The target is an ATPase from an Altiarchaeales archaeon.

Target sequence: MMIKRVPSGITGLDNLIQGGFPDGFCILVSGPPGVGKTIFTLQFLMESARRGEAGVYITLDQRIKDLRNQAKQFGWNFHEYEMGGFVRFMRPSKGSAWNQNITETIKESKIHYEILPVIRDSVAEIDAKRLVIDSLSTLTLSLPRGFGDGEIRLFLKRLVDEVKSLGVTSIVTSDLPKNSKWLSRDGVSEFVCDGVIVLDDVVFGEDPVRILRIPKMRETEQDRKAHFFKITSDGIVVEV

Starting minibinder sequence: SDEELMRLYKEGLEIFEELIALENELEAAEDPDEELAELVEDIFSGFRVLFGALYKGEPQAKRVFREFLAEMKALR

This is the structural model for those sequences.
């Protein structure tokens, strides 16, 4: 049976992955801060919203206000989609209190015990077909300090399994230092996710250039070469 | 859809954008009003549910949404 694929929303990317993300996959998008991971995730959700399909954006790193402001720079006005139930931005917290520093909230809230119900409830509320978690690297900071690699792997596998059980196509992000040889901050996420996309920037002469690589995508003959991408007024554009 | 639906949509969006601005103020506050934050979230949930009903064409959806908007205007 032919595998169903959904459009990524990223110009040029679908040509590199046989027409789109396999439906229901959990995709890791990793890279250094400022490389374009947030834009990538917003563009991914805008695609589903335009198609009349709902999506949930769970932010652990940024304020919702900042996400909306970034989207506006590309002409992506999420307000109408949020009102219509096609997009829901969530900032997990214990109780109803809102804090300016979501990292501090994570330390106090035991989010690693509570993240799965939050995901499940928010997806169910709007019958979401897409999910973003930004970031998985921040979520793992909530794990008890005594956790070794085995406990971290078990947590990440359980999280990805639960996300996939909801039937959503999802992106989870991971922050990396510049010039990192790693695919994720934890060294594990790339093994439990169905696909991996790495965004990076390099200095070429005096100008930085951005590159995209796809080291992994299950059930896909992806193009593994490095591809240039640009951040334009219309979002990320991958050059093929 | 019809003229009444478009008018309700525009009125709803205006109120929704005011709600967004209030959410931003609560997010920025050092000591946010928790009761107000809960009310804001309840109103967001109301928009999501009632617009879902409008989109699906459920019976009475226009009337319920109109009443919801009237109540929100009274809270301004």
């Amino acid at each position: 049976m032919m595998i169903k694929r959904v459009p990524s929303g990223i110009t040029g990317l679908d040509n590199l992955i046989q027409g789109g993300f396999p439906d229901g996959f959990c995709i890791l998008v990793s890279g250094p801060p400022g490389v374009g991971k947030t834009i990538f995730t917003l563009q991914f959700l805008m695609e589903s919203a335009r198609r009349g399909e709902a999506g949930v954006y769970i932010t652990l790193d940024q304020r919702i206000k900042d996400l909306r402001n970034q989207a506006k720079q590309f002409g992506w006005n999420f307000h109408e989609y949020e009102m219509g139930g096609f997009v829901r931005f969530m900032r997990p917290s214990k109780g109803s209190a809102w804090n300016q520093n979501i990292t501090e909230t994570i330390k106090e809230s035991k989010i690693h015990y509570e993240i799965l119900p939050v995901i499940r409830d928010s997806v169910a509320e709007i019958d979401a077909k897409r999910l973003v978690i930004d970031s998985l690297s921040t979520l793992t900071l909530s794990l008890p300090r005594g956790f070794g690699d085995g406990e971290i792997r078990l947590f990440l596998k359980r999280l990805v399994d639960e996300v996939k059980s909801l039937g959503v196509t999802s992106i989870v992000t991971s922050d990396l230092p510049k010039n990192s040889k790693w695919l994720s901050r934890d060294g594990v996420s790339e093994f439990v996710c169905d696909g991996v996309i790495v965004l990076d920037d390099v200095v070429f002469g005096e100008d930085p250039v951005r590159i995209l690589r796809i080291p992994k995508m299950r059930e896909t003959e992806q193009d593994r070469k490095a591809h240039f991408f640009k951040i334009t007024s219309d979002g990320i554009v991958v050059e093929v | 859809s019809d003229e009444e639906l478009m008018r309700l949509y525009k009125e709803g969006l205006e109120i929704f954008e005011e709600l967004i601005a209030l959410e931003n103020e609560l997010e920025a506050a050092e000591d946010p009003d928790e009761e107000l934050a809960e009310l804001v979230e309840d109103i967001f949930s109301g928009f999501r549910v009632l617009f879902g009903a409008l989109y699906k064409g459920e019976p009475q959806a226009k009337r319920v949404f109109r009443e919801f908007l009237a109540e929100m205007k009274a809270l301004r």

All structures and changes in binding described here are computed, not measured.

## Mutant 1: A29S

Is the A29S version predicted to be a better binder than the starting design?

Result: No, they are on par. Binder position 29 lies in a loop, and neither alanine nor serine keeps hold of the target there. The starting design remains the current lead.

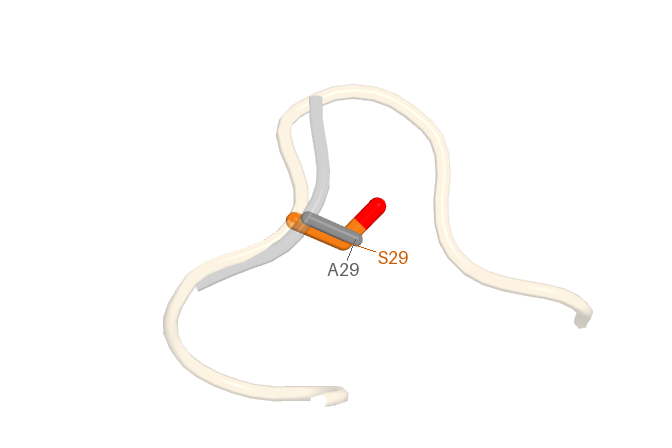
A29S, with the old binder overlaid on the new pose, the old side chain gray and the new one orange; target residues, blue in these close-ups, are too distant to appear. The close-ups each come from a single predicted structure, whose polar contacts are dashed; the text counts only contacts that most of the models share.

## Mutant 2: L13W and Y55L

What are L13W and Y55L likely to do to binding?

Result: Likely diminish it. Leu13, in the binder's first helix, rests against target His79, Glu80 and Met83, while Tyr55 in the second meets target Phe86. The mutant cannot be placed reliably. Tryptophan may crowd the first site, or leucine may lose useful aromatic contact at the second.

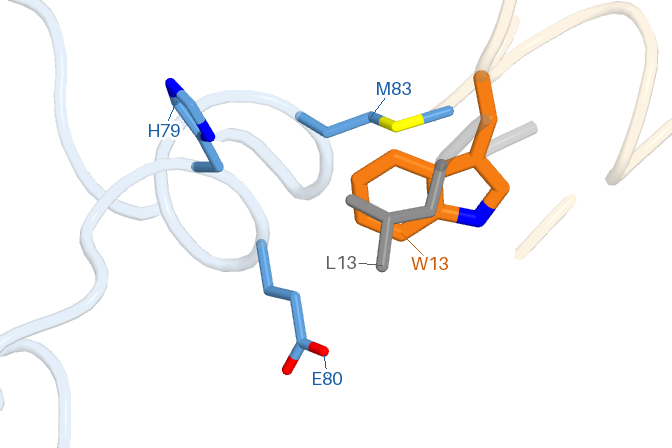
L13W beside target His79, Glu80 and Met83.

## Mutant 3: E38Q

Is the binder predicted to bind better with E38Q?

Result: No, about the same. This second-helix position makes no consistent target contact, charged or neutral. Binder Glu17 gains a hydrogen bond to target His79, but the edit is not kept.

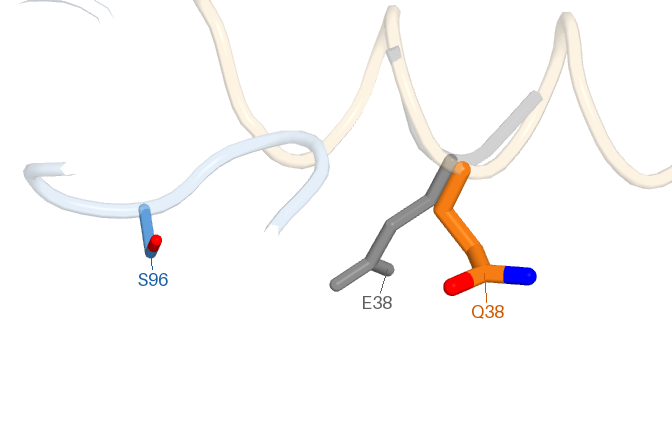
E38Q near target Ser96.

## Mutant 4: F16Y and I20Q

Is the predicted effect of F16Y with I20Q on affinity positive, negative or null?

Result: Negative. In the binder's first helix, Phe16 lies against target Glu82 and Met83, and Ile20 against target Arg68 and His79. The mutant's position is uncertain. Both edits add polar groups, which can be costly to bury without hydrogen-bond partners.

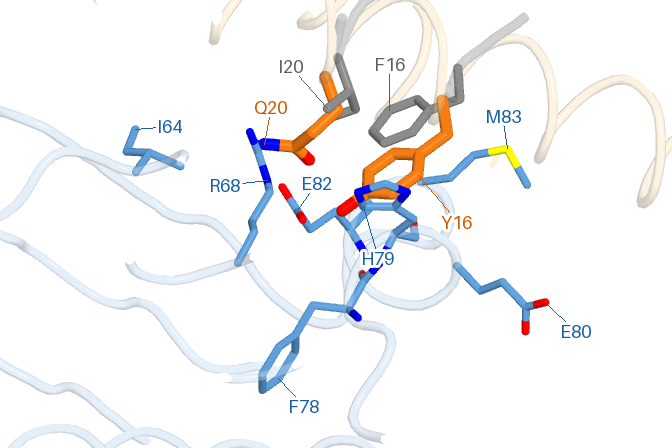
F16Y and I20Q overlaid on the earlier pose, with target residues including Arg68, His79, Glu82 and Met83.

## Mutant 5: F16Y and P32A

Is the mutant with F16Y and P32A expected to bind worse?

Result: Yes, worse. Again no dependable binding arrangement emerges. The binder's loop residue Pro32 has no lasting target contact to lose, so suspicion falls on the hydroxyl that Tyr16 adds near target Met83. However, F16Y is never tested alone.

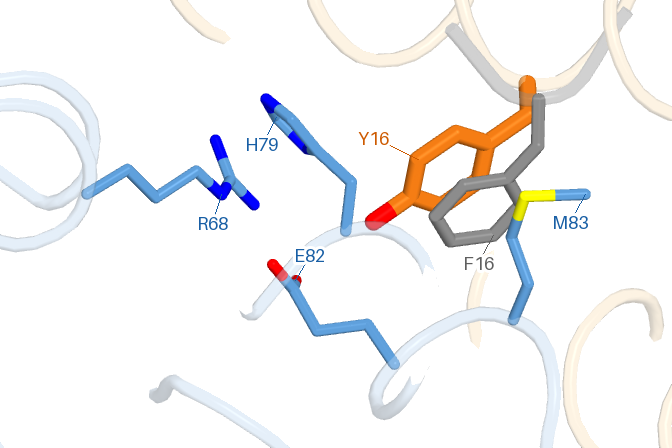
F16Y with target Arg68, His79, Glu82 and Met83.

## Mutant 6: L50F and G52R

Do L50F and G52R give the target a stronger predicted partner?

Result: Yes, a stronger one. Both sit in the binder's second helix, where neither original residue engages the target. Phe50 stays uninvolved, but Arg52 reaches target Ile126, lying against it and hydrogen-bonding to its backbone. That contact is a plausible explanation, though Phe50 could contribute within the binder. Both edits enter the current lead.

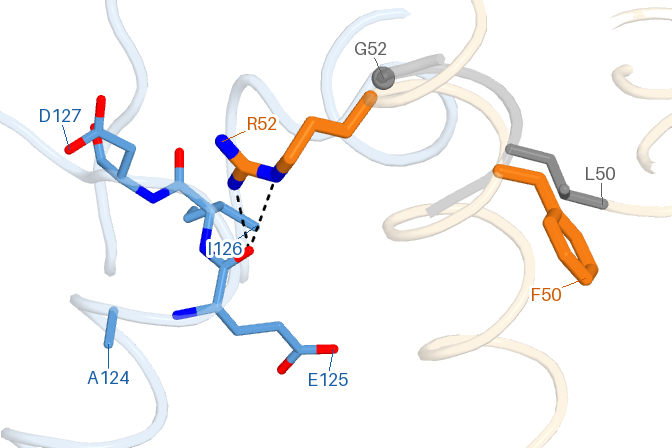
G52R and L50F with target Ala124, Glu125, Ile126 and Asp127.

## Mutant 7: I20L and E27S

Does the version with I20L and E27S bind better than the current lead in the model?

Result: No, it is a far poorer binder. In the first helix, binder Ile20 touches target Arg68 and His79, while Glu27 meets target Arg63 and hydrogen-bonds to the Ile64 backbone. The mutant has no trustworthy placement. Serine is probably too short to replace glutamate, and leucine's different branching may also matter.

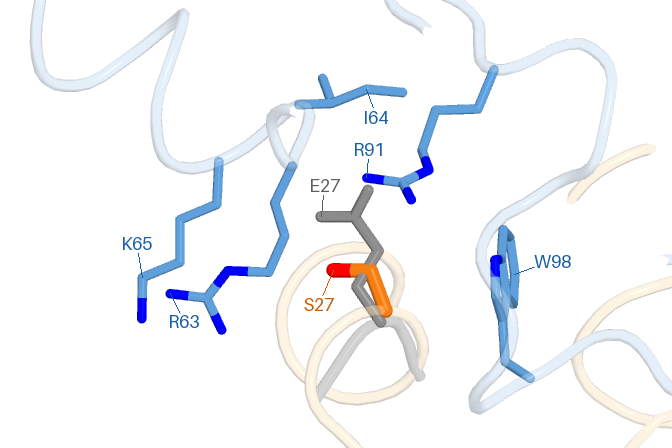
E27S overlaid on the earlier pose, with target Arg63, Ile64, Lys65, Arg91 and Trp98.

## Mutant 8: F47V and F51Y

How are F47V and F51Y likely to affect binding?

Result: Likely diminish it greatly. Both binder phenylalanines reach from the second helix to target Met83, and Phe51 also covers target Gly84. The modelled complex becomes unreliable. Valine may leave a gap, and tyrosine may bury a hydroxyl poorly.

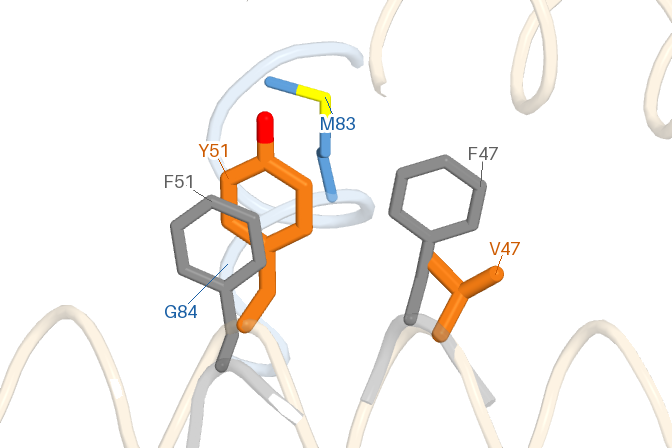
F51Y and F47V beside target Met83 and Gly84.

## Mutant 9: A29S

Is the current lead predicted to bind better with A29S?

Result: No, about the same. In this background, the binder's loop residue Ala29 grazes target Trp98, whereas serine makes no persistent contact. Binder Glu34 now meets target Gly95, to no evident benefit.

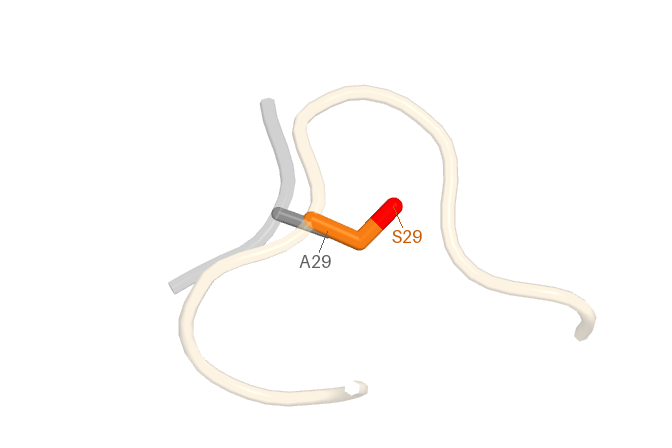
A29S, with no target residue near enough to show.

## Mutant 10: E23Q

Is the computed effect of E23Q on affinity positive, negative or null?

Result: Positive. In the binder's first helix, Glu23 forms a salt bridge with target Arg68, and Gln23 replaces it with a hydrogen bond. A neutral amide may cost less to pull out of water while still pairing with arginine. Elsewhere, binder Glu27 gains contact with target Trp98, Glu41 loses its salt bridge to target Arg88, and Arg48 leaves target Ile126. E23Q joins the current lead.

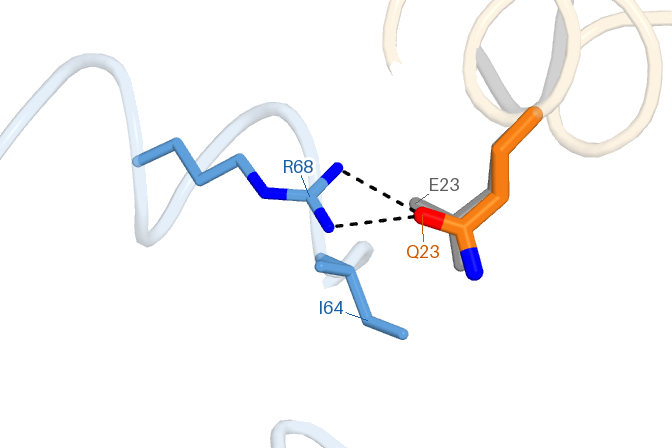
E23Q with target Ile64 and Arg68.

## Mutant 11: P32F

Is the P32F mutant expected to bind worse?

Result: No, about equally. The binder's loop residue trades contact with target Trp98 for Lys94 and Gly95. Binder Glu41 and Arg48 recover their lost contacts, and Arg52 hydrogen-bonds to the target's Gly84 backbone. These additions bring no predicted gain, so proline stays.

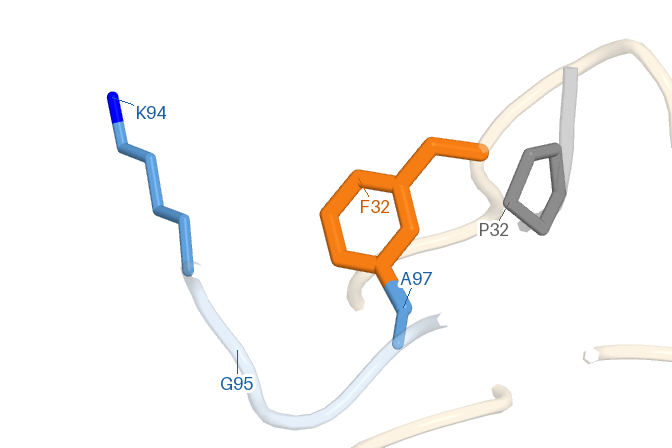
P32F, with the old binder overlaid on the new pose, near target Lys94, Gly95 and Ala97.

## Mutant 12: D31S

Does D31S give the target a stronger predicted partner?

Result: No, an equivalent one. Binder Asp31 only brushes target Asn99 from the loop, and serine loses that touch. So marginal a contact seems dispensable.

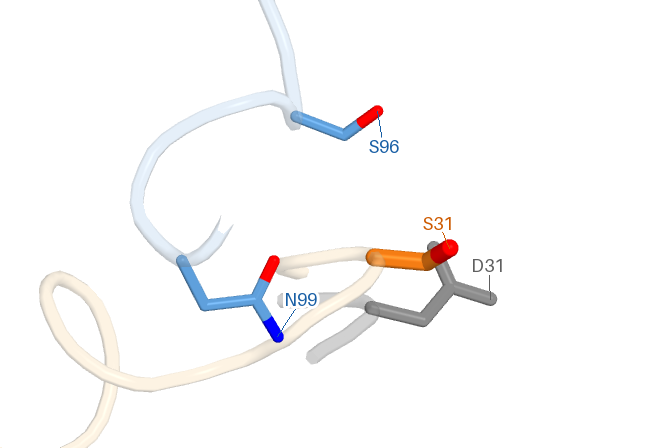
D31S near target Ser96 and Asn99.

## Mutant 13: G12L and F51Q

Do G12L and F51Q make a better binder than the current lead, as modelled?

Result: No, a much poorer one. Binder Gly12, in the first helix, just reaches target Met83, and Phe51 covers target Gly84. No convincing placement is found. Leucine may overfill a tight space, while glutamine gives up a flat, nonpolar ring. Both replacements tried for Phe51 are more polar and accompany large losses, though each comes with another edit.

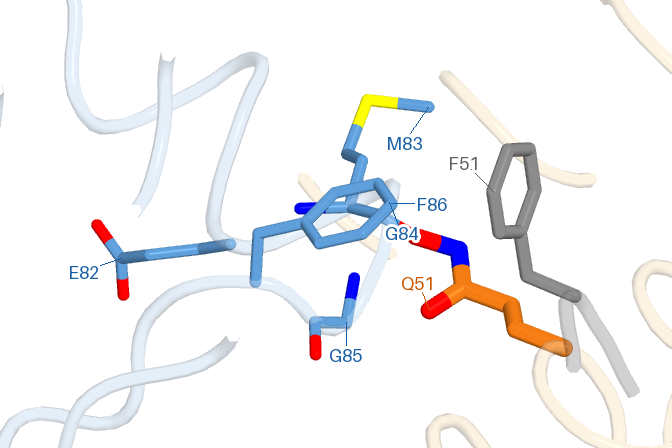
F51Q with target Glu82 through Phe86.

## Mutant 14: F44M

What is F44M likely to do to binding?

Result: Likely enhance it. Both side chains only skim target Arg68 from the binder's second helix, so direct contact does not explain the gain. Flexible methionine may let neighbouring residues settle differently. Binder Glu41 regains its salt bridge to target Arg88 and Arg48 returns to target Ile126, while Glu27 leaves target Trp98. F44M is carried forward.

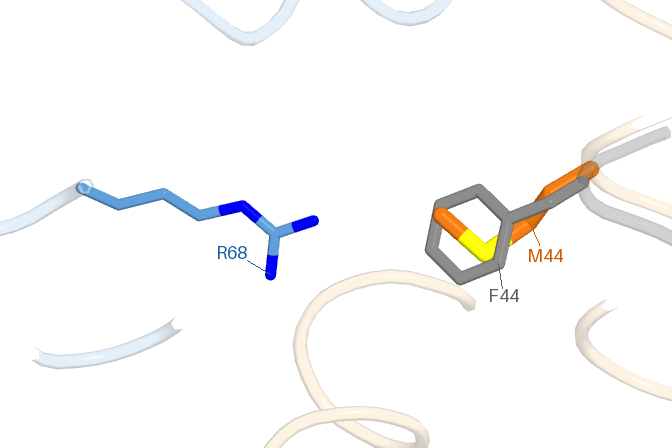
F44M beside target Arg68.

## Mutant 15: E17R and N24R

Is binding predicted to improve with E17R and N24R?

Result: No, it is far worse. Along the binder's first helix, Glu17 hydrogen-bonds to target His79, while Asn24 touches target Lys65 and hydrogen-bonds to Arg68. The mutant's placement is unresolved. Two added arginines probably disrupt these bonds and are repelled by this positively charged patch.

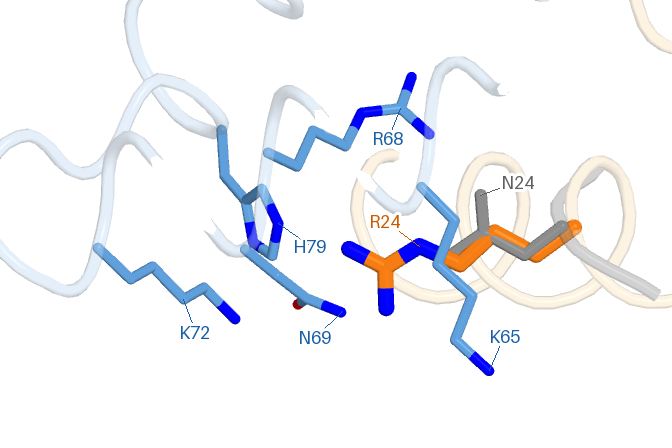
N24R overlaid on the earlier pose, with target residues including Lys65, Arg68 and His79.

## Mutant 16: A28D and R48Y

Is the predicted effect of A28D with R48Y positive, negative or null?

Result: Strongly negative. In the binder's first helix, Asp28 turns a faint touch on target Arg63 into salt bridges with Arg63 and Lys65. In the second, Tyr48 keeps contact with target Gly85 and Ile126 and adds Gly84, but loses arginine's salt bridge to Glu125. It also leaves target Arg88, a like-charged neighbour of the arginine, and binder Ser45 now hydrogen-bonds to Arg88. Losing the Glu125 bridge may outweigh the gains, although neither edit is isolated.

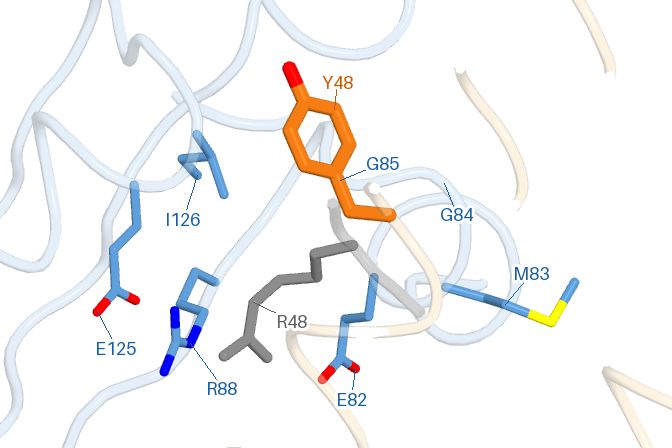
R48Y with target residues including Gly84, Gly85, Arg88, Glu125 and Ile126.

## Mutant 17: A53S and G57N

Is the mutant with A53S and G57N expected to bind worse?

Result: No, far better. Neither second-helix position holds the target before or after, so the effect appears indirect. Binder Arg52 gains hydrogen bonds to the backbones of target Gly52 and Gly84, plus contact with target Phe86. Binder Tyr9 loses its contacts with target Glu80 and Met83. The edits may reshape this end of the helix, and both are kept.

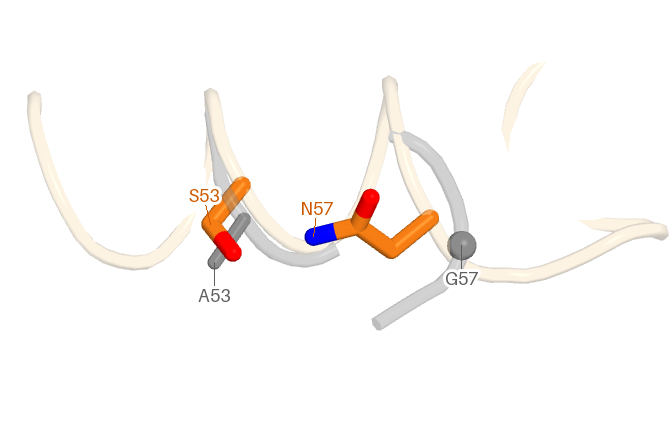
A53S and G57N, with no target residue near enough to show.

## The best design

Mutant 17 is the best overall, predicted to bind far better than the starting design, with a confidently modelled interface. It carries E23Q, F44M, L50F, G52R, A53S and G57N.

Final sequence: SDEELMRLYKEGLEIFEELIALQNELEAAEDPDEELAELVEDIMSGFRVFFRSLYKNEPQAKRVFREFLAEMKALR

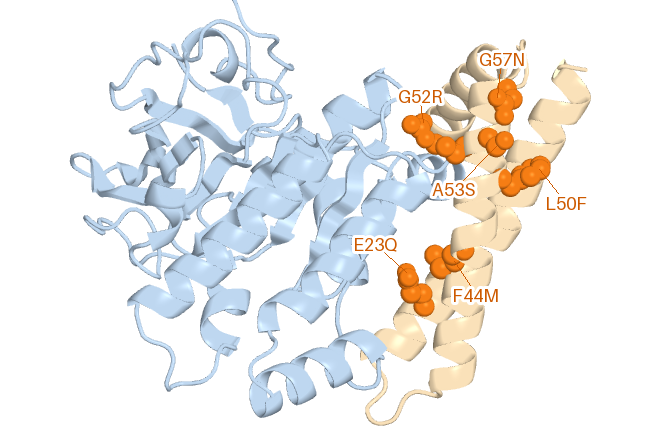
The final complex, with the target pale blue, the binder pale orange and the changed side chains as orange spheres.

## What this target wants

The predictions favor nonpolar side chains around target His79 to Phe86, especially Met83. Binder Leu13, Phe16, Ile20, Phe51 and Tyr55 supply these, joined by Phe65, Phe68, Leu69 and Met72 in the third helix.

Toward target Arg63, Lys65, Arg68, His79 and Arg91, they favor acidic or neutral polar partners: binder Glu17, Gln23, Asn24 and Glu27. At position 23, the amide outperforms the acid.

In the second helix, they favor long, positively charged side chains, with binder Arg48 pairing with target Glu125, Lys56 with target Asp127, and Arg52 bonding to the target backbone. Methionine at binder position 44 and the Ser53 and Asn57 pair seem to help indirectly.

The predictions discourage adding polarity or reshaping side chains around target Met83, placing arginines against the positive patch, and shortening binder Glu27 or replacing Arg48, though these warnings all rest on paired edits. Single edits at binder positions 29, 31, 32 and 38 offer no predicted gain.